The site on this target, a BglG transcriptional antiterminator from Actinomycetaceae, poses a problem of mixed chemistry. Its helices and a neighbouring loop present greasy side chains among charged and polar ones, so a binder must cover nonpolar surface without stranding groups that need water or a partner.

Target sequence: MIQSAARVLRVFNNNAVLVSIDGVENVLAGRGIGFGKRPGDTIPAGDAQRQFIEASPDKIDFLTSANALDPQLVATVTEAVELANHVIKDLDPSVYVVLVDHMAFAVQRHRDGYVIHNKLVDEIKVAFTAEFTAAELMVHYVNQKLELELPRDEAAFIALHLNAARTGATVKQPLSEANKLGVIVDLILSELSIDAHVQMDELLFAVNGFITRIHAGIWRKNATTSVIETMLRDEFAVARRVITHIAGSDVSPTKIAREAAYLAVFLHGWRQGTESDHAS

Starting design, a 72-residue minibinder: MSLKEELKIVYEELKSAYEKNKDKMSFSMTSLFADIAFLAEFYLDEGVDEDKADRELIDQMKKLISEIEKLS

The two are predicted to dock like this:
Amino acid sequence: MIQSAARVLRVFNNNAVLVSIDGVENVLAGRGIGFGKRPGDTIPAGDAQRQFIEASPDKIDFLTSANALDPQLVATVTEAVELANHVIKDLDPSVYVVLVDHMAFAVQRHRDGYVIHNKLVDEIKVAFTAEFTAAELMVHYVNQKLELELPRDEAAFIALHLNAARTGATVKQPLSEANKLGVIVDLILSELSIDAHVQMDELLFAVNGFITRIHAGIWRKNATTSVIETMLRDEFAVARRVITHIAGSDVSPTKIAREAAYLAVFLHGWRQGTESDHAS
Amino acid sequence: MSLKEELKIVYEELKSAYEKNKDKMSFSMTSLFADIAFLAEFYLDEGVDEDKADRELIDQMKKLISEIEKLS
């Protein structure tokens, strides 16, 4: 239960403030809640549309020590997180501080010339399209307001945090899911002896579709399975290994073969697009 | 040497440099270290394909090691 007043410790922007309630630091969010406020002012508890956190002491200590960061940087990041919260509904309010924390650190280190690399950016984009779209919006907003060039690698990190927040998982879980997509794609490239990749997005999207359907227990019929196995022997052999890898060892060979036939046809067509027609 | 083996060796060197110099490191250097460490540990622990190890991540680690060692 919140008391009738919260004492302002810091104003992040017109819509977000750090306050003290009975000696415990909280982030209050609400339309106009920070407008015209200064440290030391009080806000009636009924003015907040959301109360984020009573966070762990470590997160409160970070937000307090964020006073060492540029206040306008923190305000801009807070606005970007609010934008993501409007785009991706059902974010747990307690995750708001984690997102502001991560984004503020990313912005500050980018200003200092430090850049992070994430090899799984494309896999994350395909596996978590909604979160990645929101993350790109956040990165775009911050880049425009602070005249920065945060890379897509940061959007990928933000997308992992957004997905973890929505599912109640740790950030490692969505990263592991994206990595599994990458492993399967690498298996396909290795088995087909393909070294150069022009249209990898199409392969990623197709493989993610197979993973999603099979993990949801959706198995398609295919009356052409035997013909495809005969006519596209190389692609079908690879596709069978891929579908088996996705589904596990306990699934009917008939179900595996039917899905493998769909994948074999895709691989055959996609493979034609990656192979140049030399002097033909 | 595989990229995963190189990742492991370079990451151990990075952790050593961090432990020796953490009190001198800037906020930004520490933030970068934390995110790099998360990725490196993920790639080493998840049993990922060794060819998936990121050359650019390894190069970023080497660069950060160099910057940290200048603090000594």
């Amino acid at each position: 239960m919140i008391q009738s007043a919260a004492r302002v410790l810091r104003v992040f922007n017109n819509n977000a403030v750090l306050v003290s309630i009975d000696g415990v630091e909280n982030v209050l969010a609400g339309r106009g809640i920070g407008f015209g406020k200064r440290p030391g002012d009080t806000i009636p508890a009924g003015d907040a549309q959301r109360q984020f956190i009573e966070a762990s002491p470590d997160k409160i200590d970070f937000l307090t020590s964020a006073n060492a960061l540029d206040p306008q940087l923190v305000a801009t990041v807070t606005e970007a997180v609010e934008l993501a919260n409007h785009v991706i509904k059902d974010l747990d309010p307690s995750v708001y501080v984690v997102l502001v924390d991560h984004m503020a650190f990313a912005v500050q280190r980018h200003r200092d010339g430090y850049v992070i690399h994430n090899k799984l950016v494309d896999e994350i984009k395909v596996a978590f399209t909604a979160e990645f779209t929101a993350a790109e919006l956040m990165v775009h907003y911050v880049n425009q307001k602070l005249e920065l060039e945060l890379p897509r690698d940061e959007a990928a990190f933000i997308a992992l945090h957004l997905n973890a927040a929505r599912t109640g998982a740790t950030v490692k879980q969505p990263l592991s899911e994206a990595n599994k997509l990458g492993v399967i794609v690498d298996l396909i490239l290795s088995e087909l002896s393909i070294d150069a990749h022009v249209q990898m997005d199409e392969l990623l999207f197709a493989v993610n579709g197979f993973i999603t359907r099979i993990h949801a227990g959706i198995w398609r019929k295919n009356a052409t399975t035997s013909v495809i196995e005969t006519m596209l022997r190389d692609e079908f052999a690879v596709a069978r290994r891929v579908i088996t890898h996705i589904a596990g060892s306990d699934v009917s060979p008939t179900k595996i073969a039917r899905e493998a036939a769909y994948l074999a046809v895709f691989l055959h067509g996609w493979r034609q697009g990656t192979e140049s027609d030399h002097a033909s | 040497m595989s990229l995963k083996e190189e990742l492991k060796i370079v990451y151990e060197e990075l952790k050593s440099a961090y432990e020796k110099n953490k009190d001198k490191m800037s906020f930004s250097m520490t933030s970068l270290f934390a995110d790099i460490a998360f990725l490196a540990e993920f790639y080493l622990d998840e049993g990922v394909d060794e060819d998936k190890a990121d050359r650019e991540l390894i190069d970023q680690m080497k660069k950060l090691i160099s910057e940290i060692e200048k603090l000594s």

Every structure and effect described here comes from computational prediction, with no binding measured. Each step mutates the parent, meaning the best design so far.

## Step 1: position 29

What is the predicted effect of M29Y on binding?

Result: Unfavourable. Met29, in the binder's second helix, rests against the target's Tyr114. With tyrosine there, the complex cannot be modelled reliably. A rigid ring may fit less easily than a flexible chain. The starting design remains the parent.

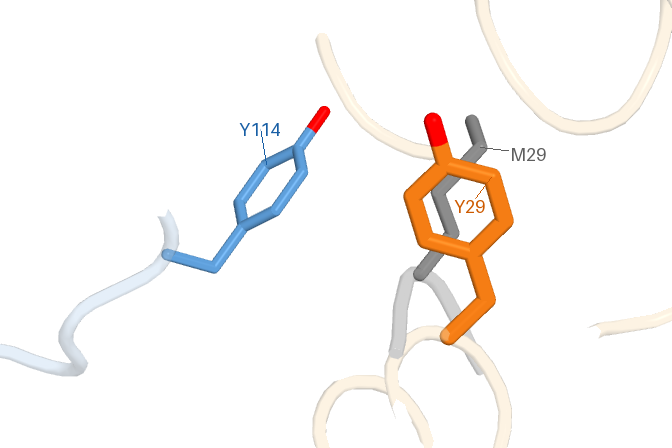
M29Y beside the target's Tyr114, with the old side chain gray, the new one orange and target residues blue. Only one of the repeated predictions is pictured each time, with dashes for its possible hydrogen bonds; some don't hold up in repeat predictions, and the text doesn't count them.

## Step 2: position 38

Is F38P predicted to harm or help the complex?

Result: Harmful. The binder's Phe38, in helix 2, lies against the target's Phe157, Val171, Lys172 and Leu175. The proline variant has no dependable placement and is dropped. Proline lacks the backbone NH that a helix needs, so it probably distorts this one.

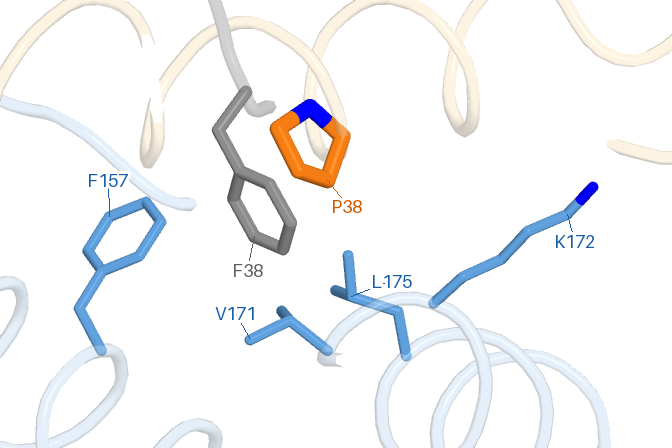
F38P with the target's Phe157, Val171, Lys172 and Leu175.

## Step 3: position 54

Does D54P sacrifice, preserve or add binding strength in the model?

Result: Predicted strength is sacrificed. Asp54, in the binder's helix 3, hydrogen-bonds to the target's His117 and touches Lys119. Proline cannot offer that side-chain bond and may strain the backbone, though the variant's position is too uncertain to tell. The parent stays.

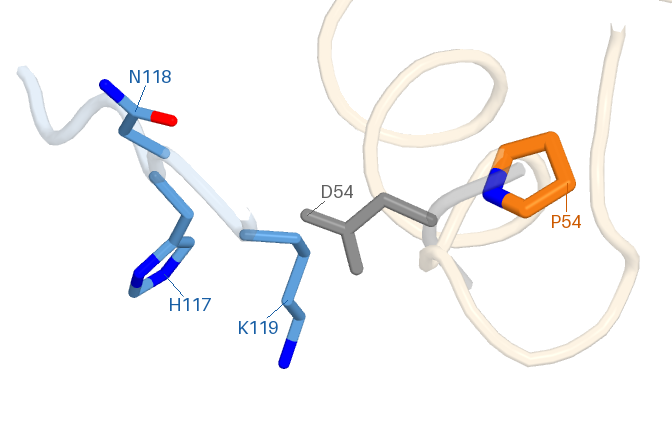
D54P with the target's His117, Asn118 and Lys119.

## Step 4: position 52

Is K52Q expected to improve, impair or maintain binding?

Result: It likely improves binding. Lys52, in the binder's helix 3, makes a backbone hydrogen bond to the target's Lys119 and a salt bridge to Glu123. Glutamine keeps the backbone bond, gives up the bridge and meets the target's Val183.

Elsewhere, the binder's Glu46 loses its hydrogen bond to the target's Ser176, while the binder's Asp49 no longer sits near the target's Asp186. Relief of that repulsion, with the new nonpolar contact, may outweigh the losses. K52Q is carried forward.

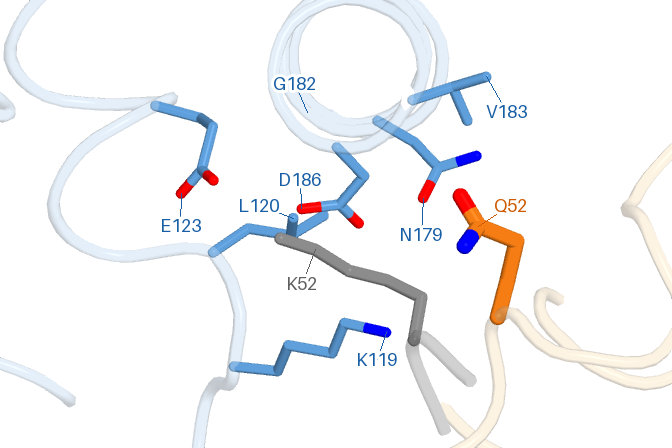
K52Q among target residues including Lys119, Glu123, Val183 and Asp186.

## Step 5: position 56

How does E56F affect predicted binding?

Result: Binding suffers. Glu56, in the binder's helix 3, touches the target's His117, and so does phenylalanine. The contacts do not explain the decline, and glutamate stays.

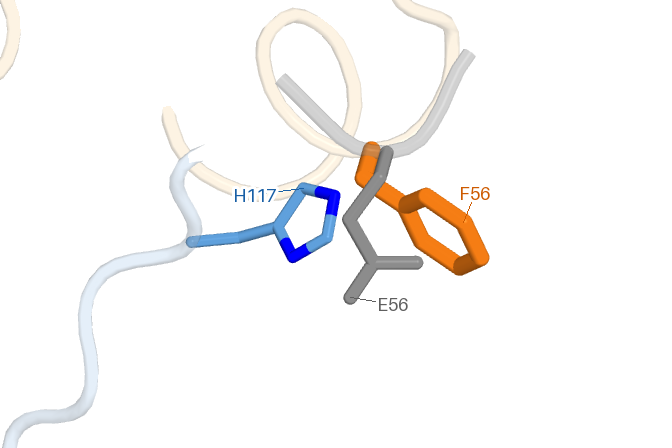
E56F beside the target's His117.

## Step 6: position 41

Is E41D harmful or helpful to the modelled complex?

Result: Neither; it is roughly neutral. Neither acid makes lasting contact with the target from this spot in the binder's helix 2, and the charge is conserved. The binder's Tyr43 gains contact with the target's Lys119, to no evident benefit. The parent is unchanged.

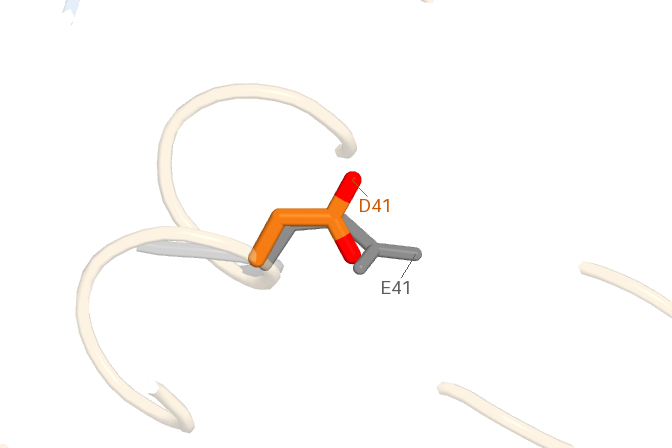
E41D, with no target residue near enough to draw.

## Step 7: positions 35 and 54

Does D35N/D54Q cost, keep or gain predicted binding strength?

Result: It costs a great deal. The binder's Asp35, in helix 2, forms a salt bridge with the target's Arg109 and touches Ile116 and Phe157. The binder's Asp54 bonds to the target's His117 and touches Lys119. With both acids turned into amides, no trustworthy arrangement emerges. Losing negative charge beside basic residues is a plausible cause, but the blame cannot be divided between the mutations. Both are dropped.

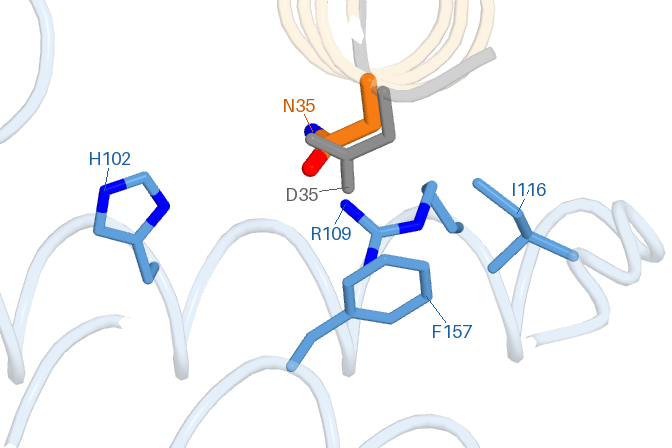
D35N with the target's His102, Arg109, Ile116 and Phe157.

## Step 8: positions 38 and 42

Should we expect F38W/F42L to improve, impair or maintain binding?

Result: It likely impairs binding. At binder position 38, tryptophan keeps the target's Val171 and Lys172 but trades Phe157 and Leu175 for Thr170. A turn along the helix, the binder's Phe42 covers the target's Lys172, Leu175, Ser176 and Asn179, whereas leucine reaches only Leu175 and Asn179.

The binder's Asp35, Leu39 and Tyr43 gain contacts with the target's His161, Leu175 and Lys119, respectively. However, its Gln52 leaves the target's Val183, and its Asp54 loses the bond to His117. The interface seems to rearrange, with neither mutation separable as the cause. The parent stays.

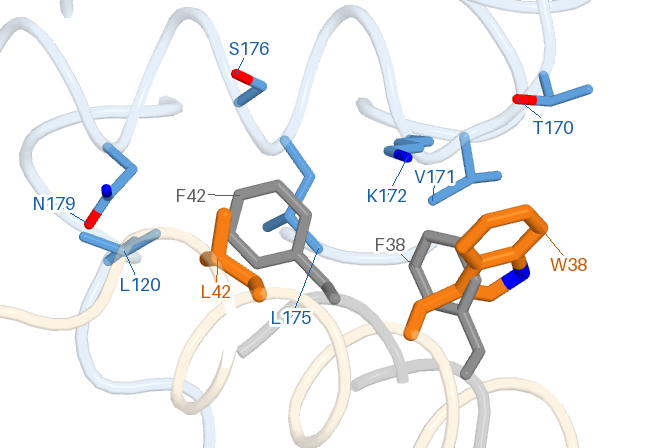
F38W/F42L with target residues including Thr170, Val171, Lys172, Leu175 and Asn179.

## Step 9: position 38

What does F38L do to predicted binding?

Result: Binding is essentially unaltered. Of the target residues that the binder's Phe38 touches, leucine retains only Val171, but the binder's neighbouring Leu39 now reaches the target's Leu175. This may compensate, and an aromatic ring appears dispensable here. The parent keeps Phe38.

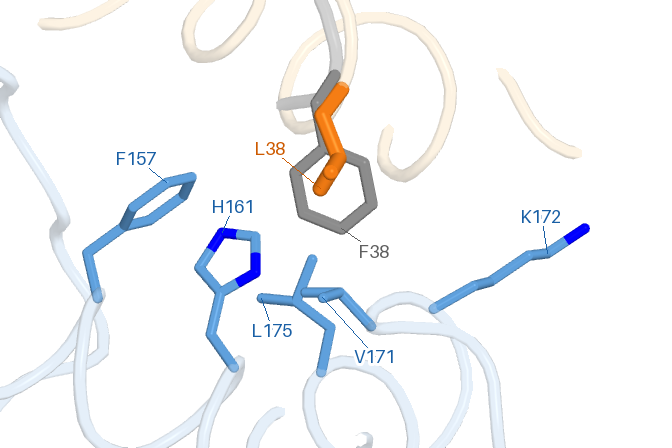
F38L with the target's Phe157, His161, Val171, Lys172 and Leu175.

## Step 10: positions 27 and 38

Does the model find F27I/F38L harmful or helpful?

Result: Helpful. Phe27, in the binder's helix 2, spreads across the target's Ser65, Leu69, Phe105 and Gln108, while isoleucine touches only Phe105. The binder's Leu38 again holds just the target's Val171, and its Leu39 and Tyr43 gain the target's Leu175 and Lys119, respectively.

Since F38L alone is neutral on the same parent, the gain points to F27I, by itself or in combination. A compact side chain may let the helix seat better. Both mutations are carried forward.

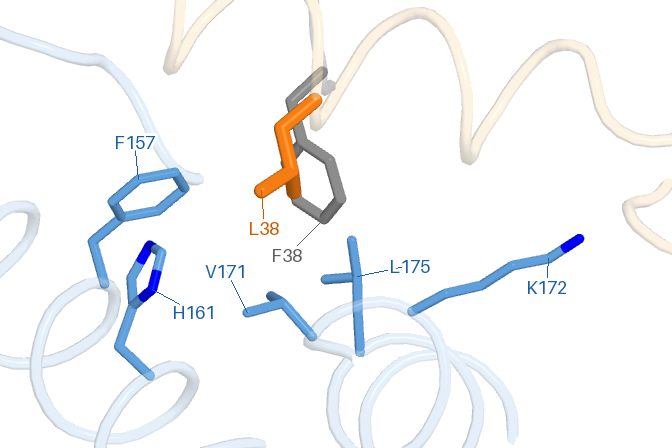
F38L with the target's Phe157, His161, Val171, Lys172 and Leu175.

## Step 11: position 29

Is predicted binding strength sacrificed, preserved or increased by M29Q?

Result: Strength is about preserved. Like the binder's Met29, glutamine lies against the target's Tyr114, and it adds a hydrogen bond that may merely replace one to water. Together with step 1, this suggests that a slender, flexible chain suits the position. Methionine stays.

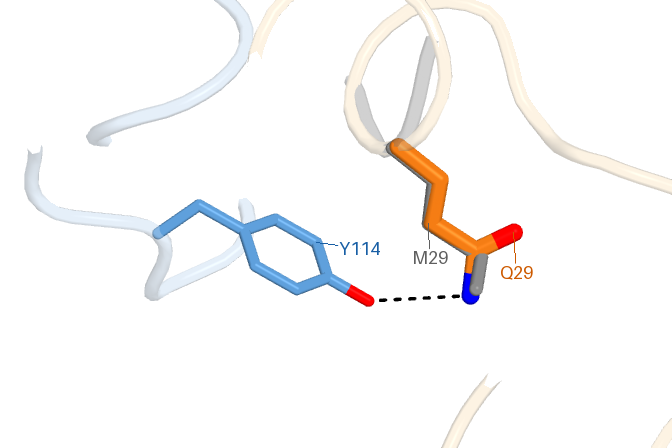
M29Q beside the target's Tyr114.

## Step 12: position 57

Is L57F predicted to improve, impair or maintain binding?

Result: It likely impairs binding severely. Leu57, in the binder's helix 3, only grazes the target's His117, and phenylalanine finds no lasting target partner. The whole binder shifts: its Ser28 and Met29 leave the target's Tyr114, and Ser28 also leaves Asp112. New contacts from the binder's Leu32, Leu38 and Lys63 to the target's Arg109, Lys172 and Tyr114 do not compensate. The ring may disturb how the binder's own helices fit together. Leucine stays.

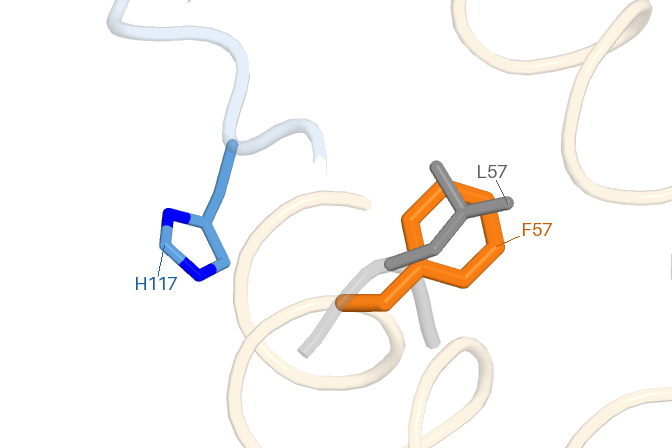
L57F near the target's His117.

## Step 13: position 60

What effect is Q60Y computed to have on binding?

Result: Strongly unfavourable. Gln60, in the binder's helix 3, hydrogen-bonds to the backbone of the target's Val115 and His117 and lies against Ile116 and His117. Its amide can both donate and accept bonds along this loop, a geometry that bulky tyrosine probably cannot copy. The variant cannot be placed with any certainty and is dropped.

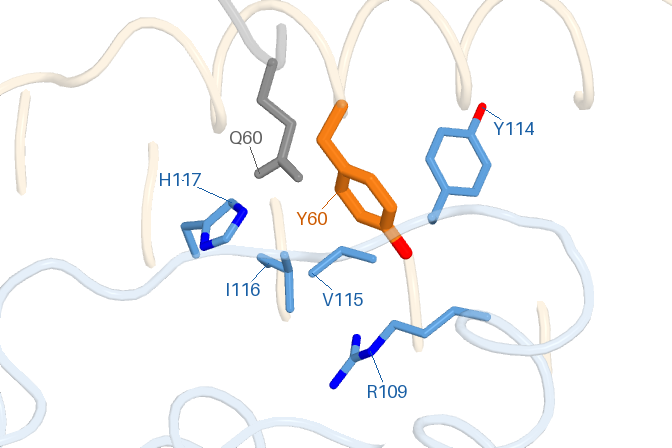
Q60Y with the target's Arg109, Tyr114, Val115, Ile116 and His117.

## Step 14: position 42

Is F42V expected to hurt or help the complex?

Result: Helpful, in the prediction. In this parent, the binder's Phe42 touches the target's Leu175, Ser176 and Asn179. Valine exchanges Ser176 for Lys172 and adds a backbone hydrogen bond to Asn179. The binder's Leu38 gains the target's Lys172 and Leu175, and its Leu39 gains Asn118.

The small side chain seems to let helix 2 settle closer. That comes at a price, as the binder's Asp35 leaves the target's Ile116, and its Gln52 leaves Lys119 and Val183. F42V is carried forward.

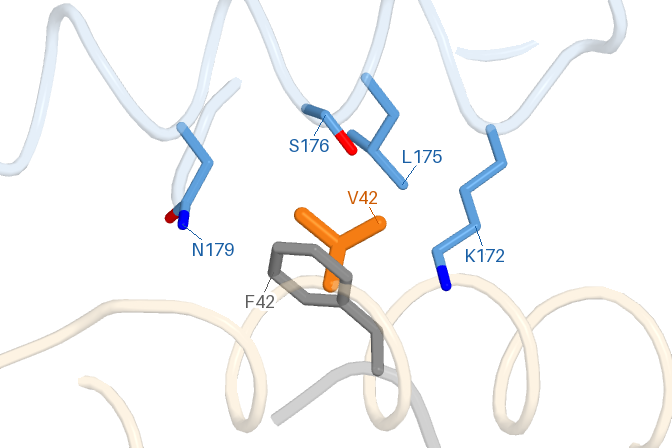
F42V with the target's Lys172, Leu175, Ser176 and Asn179.

## Step 15: positions 41 and 43

Does E41D/Y43F sacrifice, preserve or add modelled binding strength?

Result: Predicted strength is sacrificed. Either acid at binder position 41 only brushes the target's Lys172. The binder's Tyr43, in helix 2, lies against the target's Lys119 and Leu120 and hydrogen-bonds to the Lys119 backbone. Phenylalanine keeps the packing and adds Asn179, but loses that bond.

The binder's Val42 and Glu46 lose backbone bonds to the target's Asn179, and its Leu39 leaves Ile116, although its Gln52 and Asp54 regain contacts around the target's Lys119. Because E41D is neutral on an earlier parent, the missing hydroxyl is the likelier cause, though Y43F is not tested alone. Neither mutation is kept.

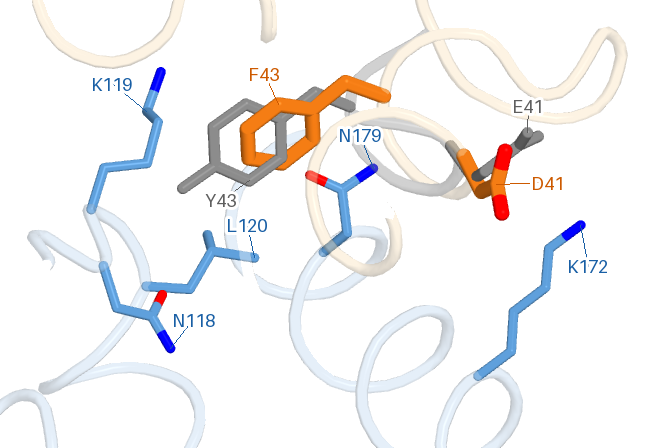
E41D/Y43F with the target's Asn118, Lys119, Leu120, Lys172 and Asn179.

## What the target wants

The best design carries F27I/F38L/F42V/K52Q. It is predicted to bind far better than the starting design, with a confidently modelled interface.

Final sequence: MSLKEELKIVYEELKSAYEKNKDKMSISMTSLFADIALLAEVYLDEGVDEDQADRELIDQMKKLISEIEKLS

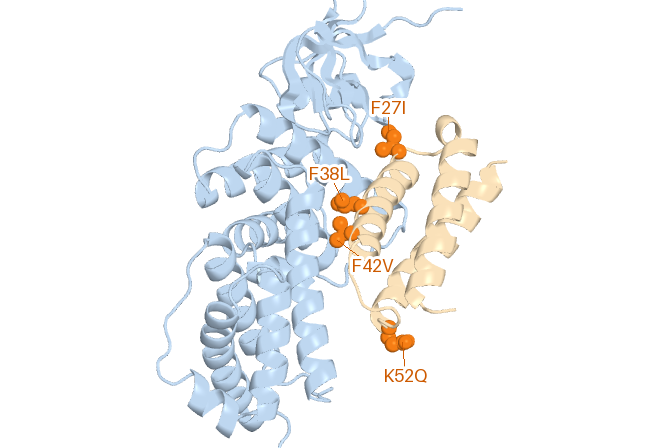
The final complex, with the target pale blue, the binder pale orange and side chains that differ from the start as orange spheres.

The predictions favor modest aliphatic side chains along the binder's helix 2: Ile27 against the target's Phe105, and Leu38, Leu39 and Val42 around its Leu175, with leucine about as good as phenylalanine at 38. The binder's Leu32 and a flexible chain at 29 cover the target's Tyr114.

They also favor keeping the polar partners around this surface. The binder's Asp35 and Asp54 pair with the target's Arg109 and Lys119, although their charges are removed together only, or at 54 by proline. The binder's Ser28 bonds to the target's Asp112, while the Tyr43 hydroxyl and Gln60 amide meet the backbone of the target's loop. Glutamine is preferred to lysine at binder position 52.

What the predictions discourage is proline at binder positions 38 and 54, new aromatic rings at 29, 56, 57 and 60, and the paired changes D35N/D54Q, F38W/F42L and E41D/Y43F.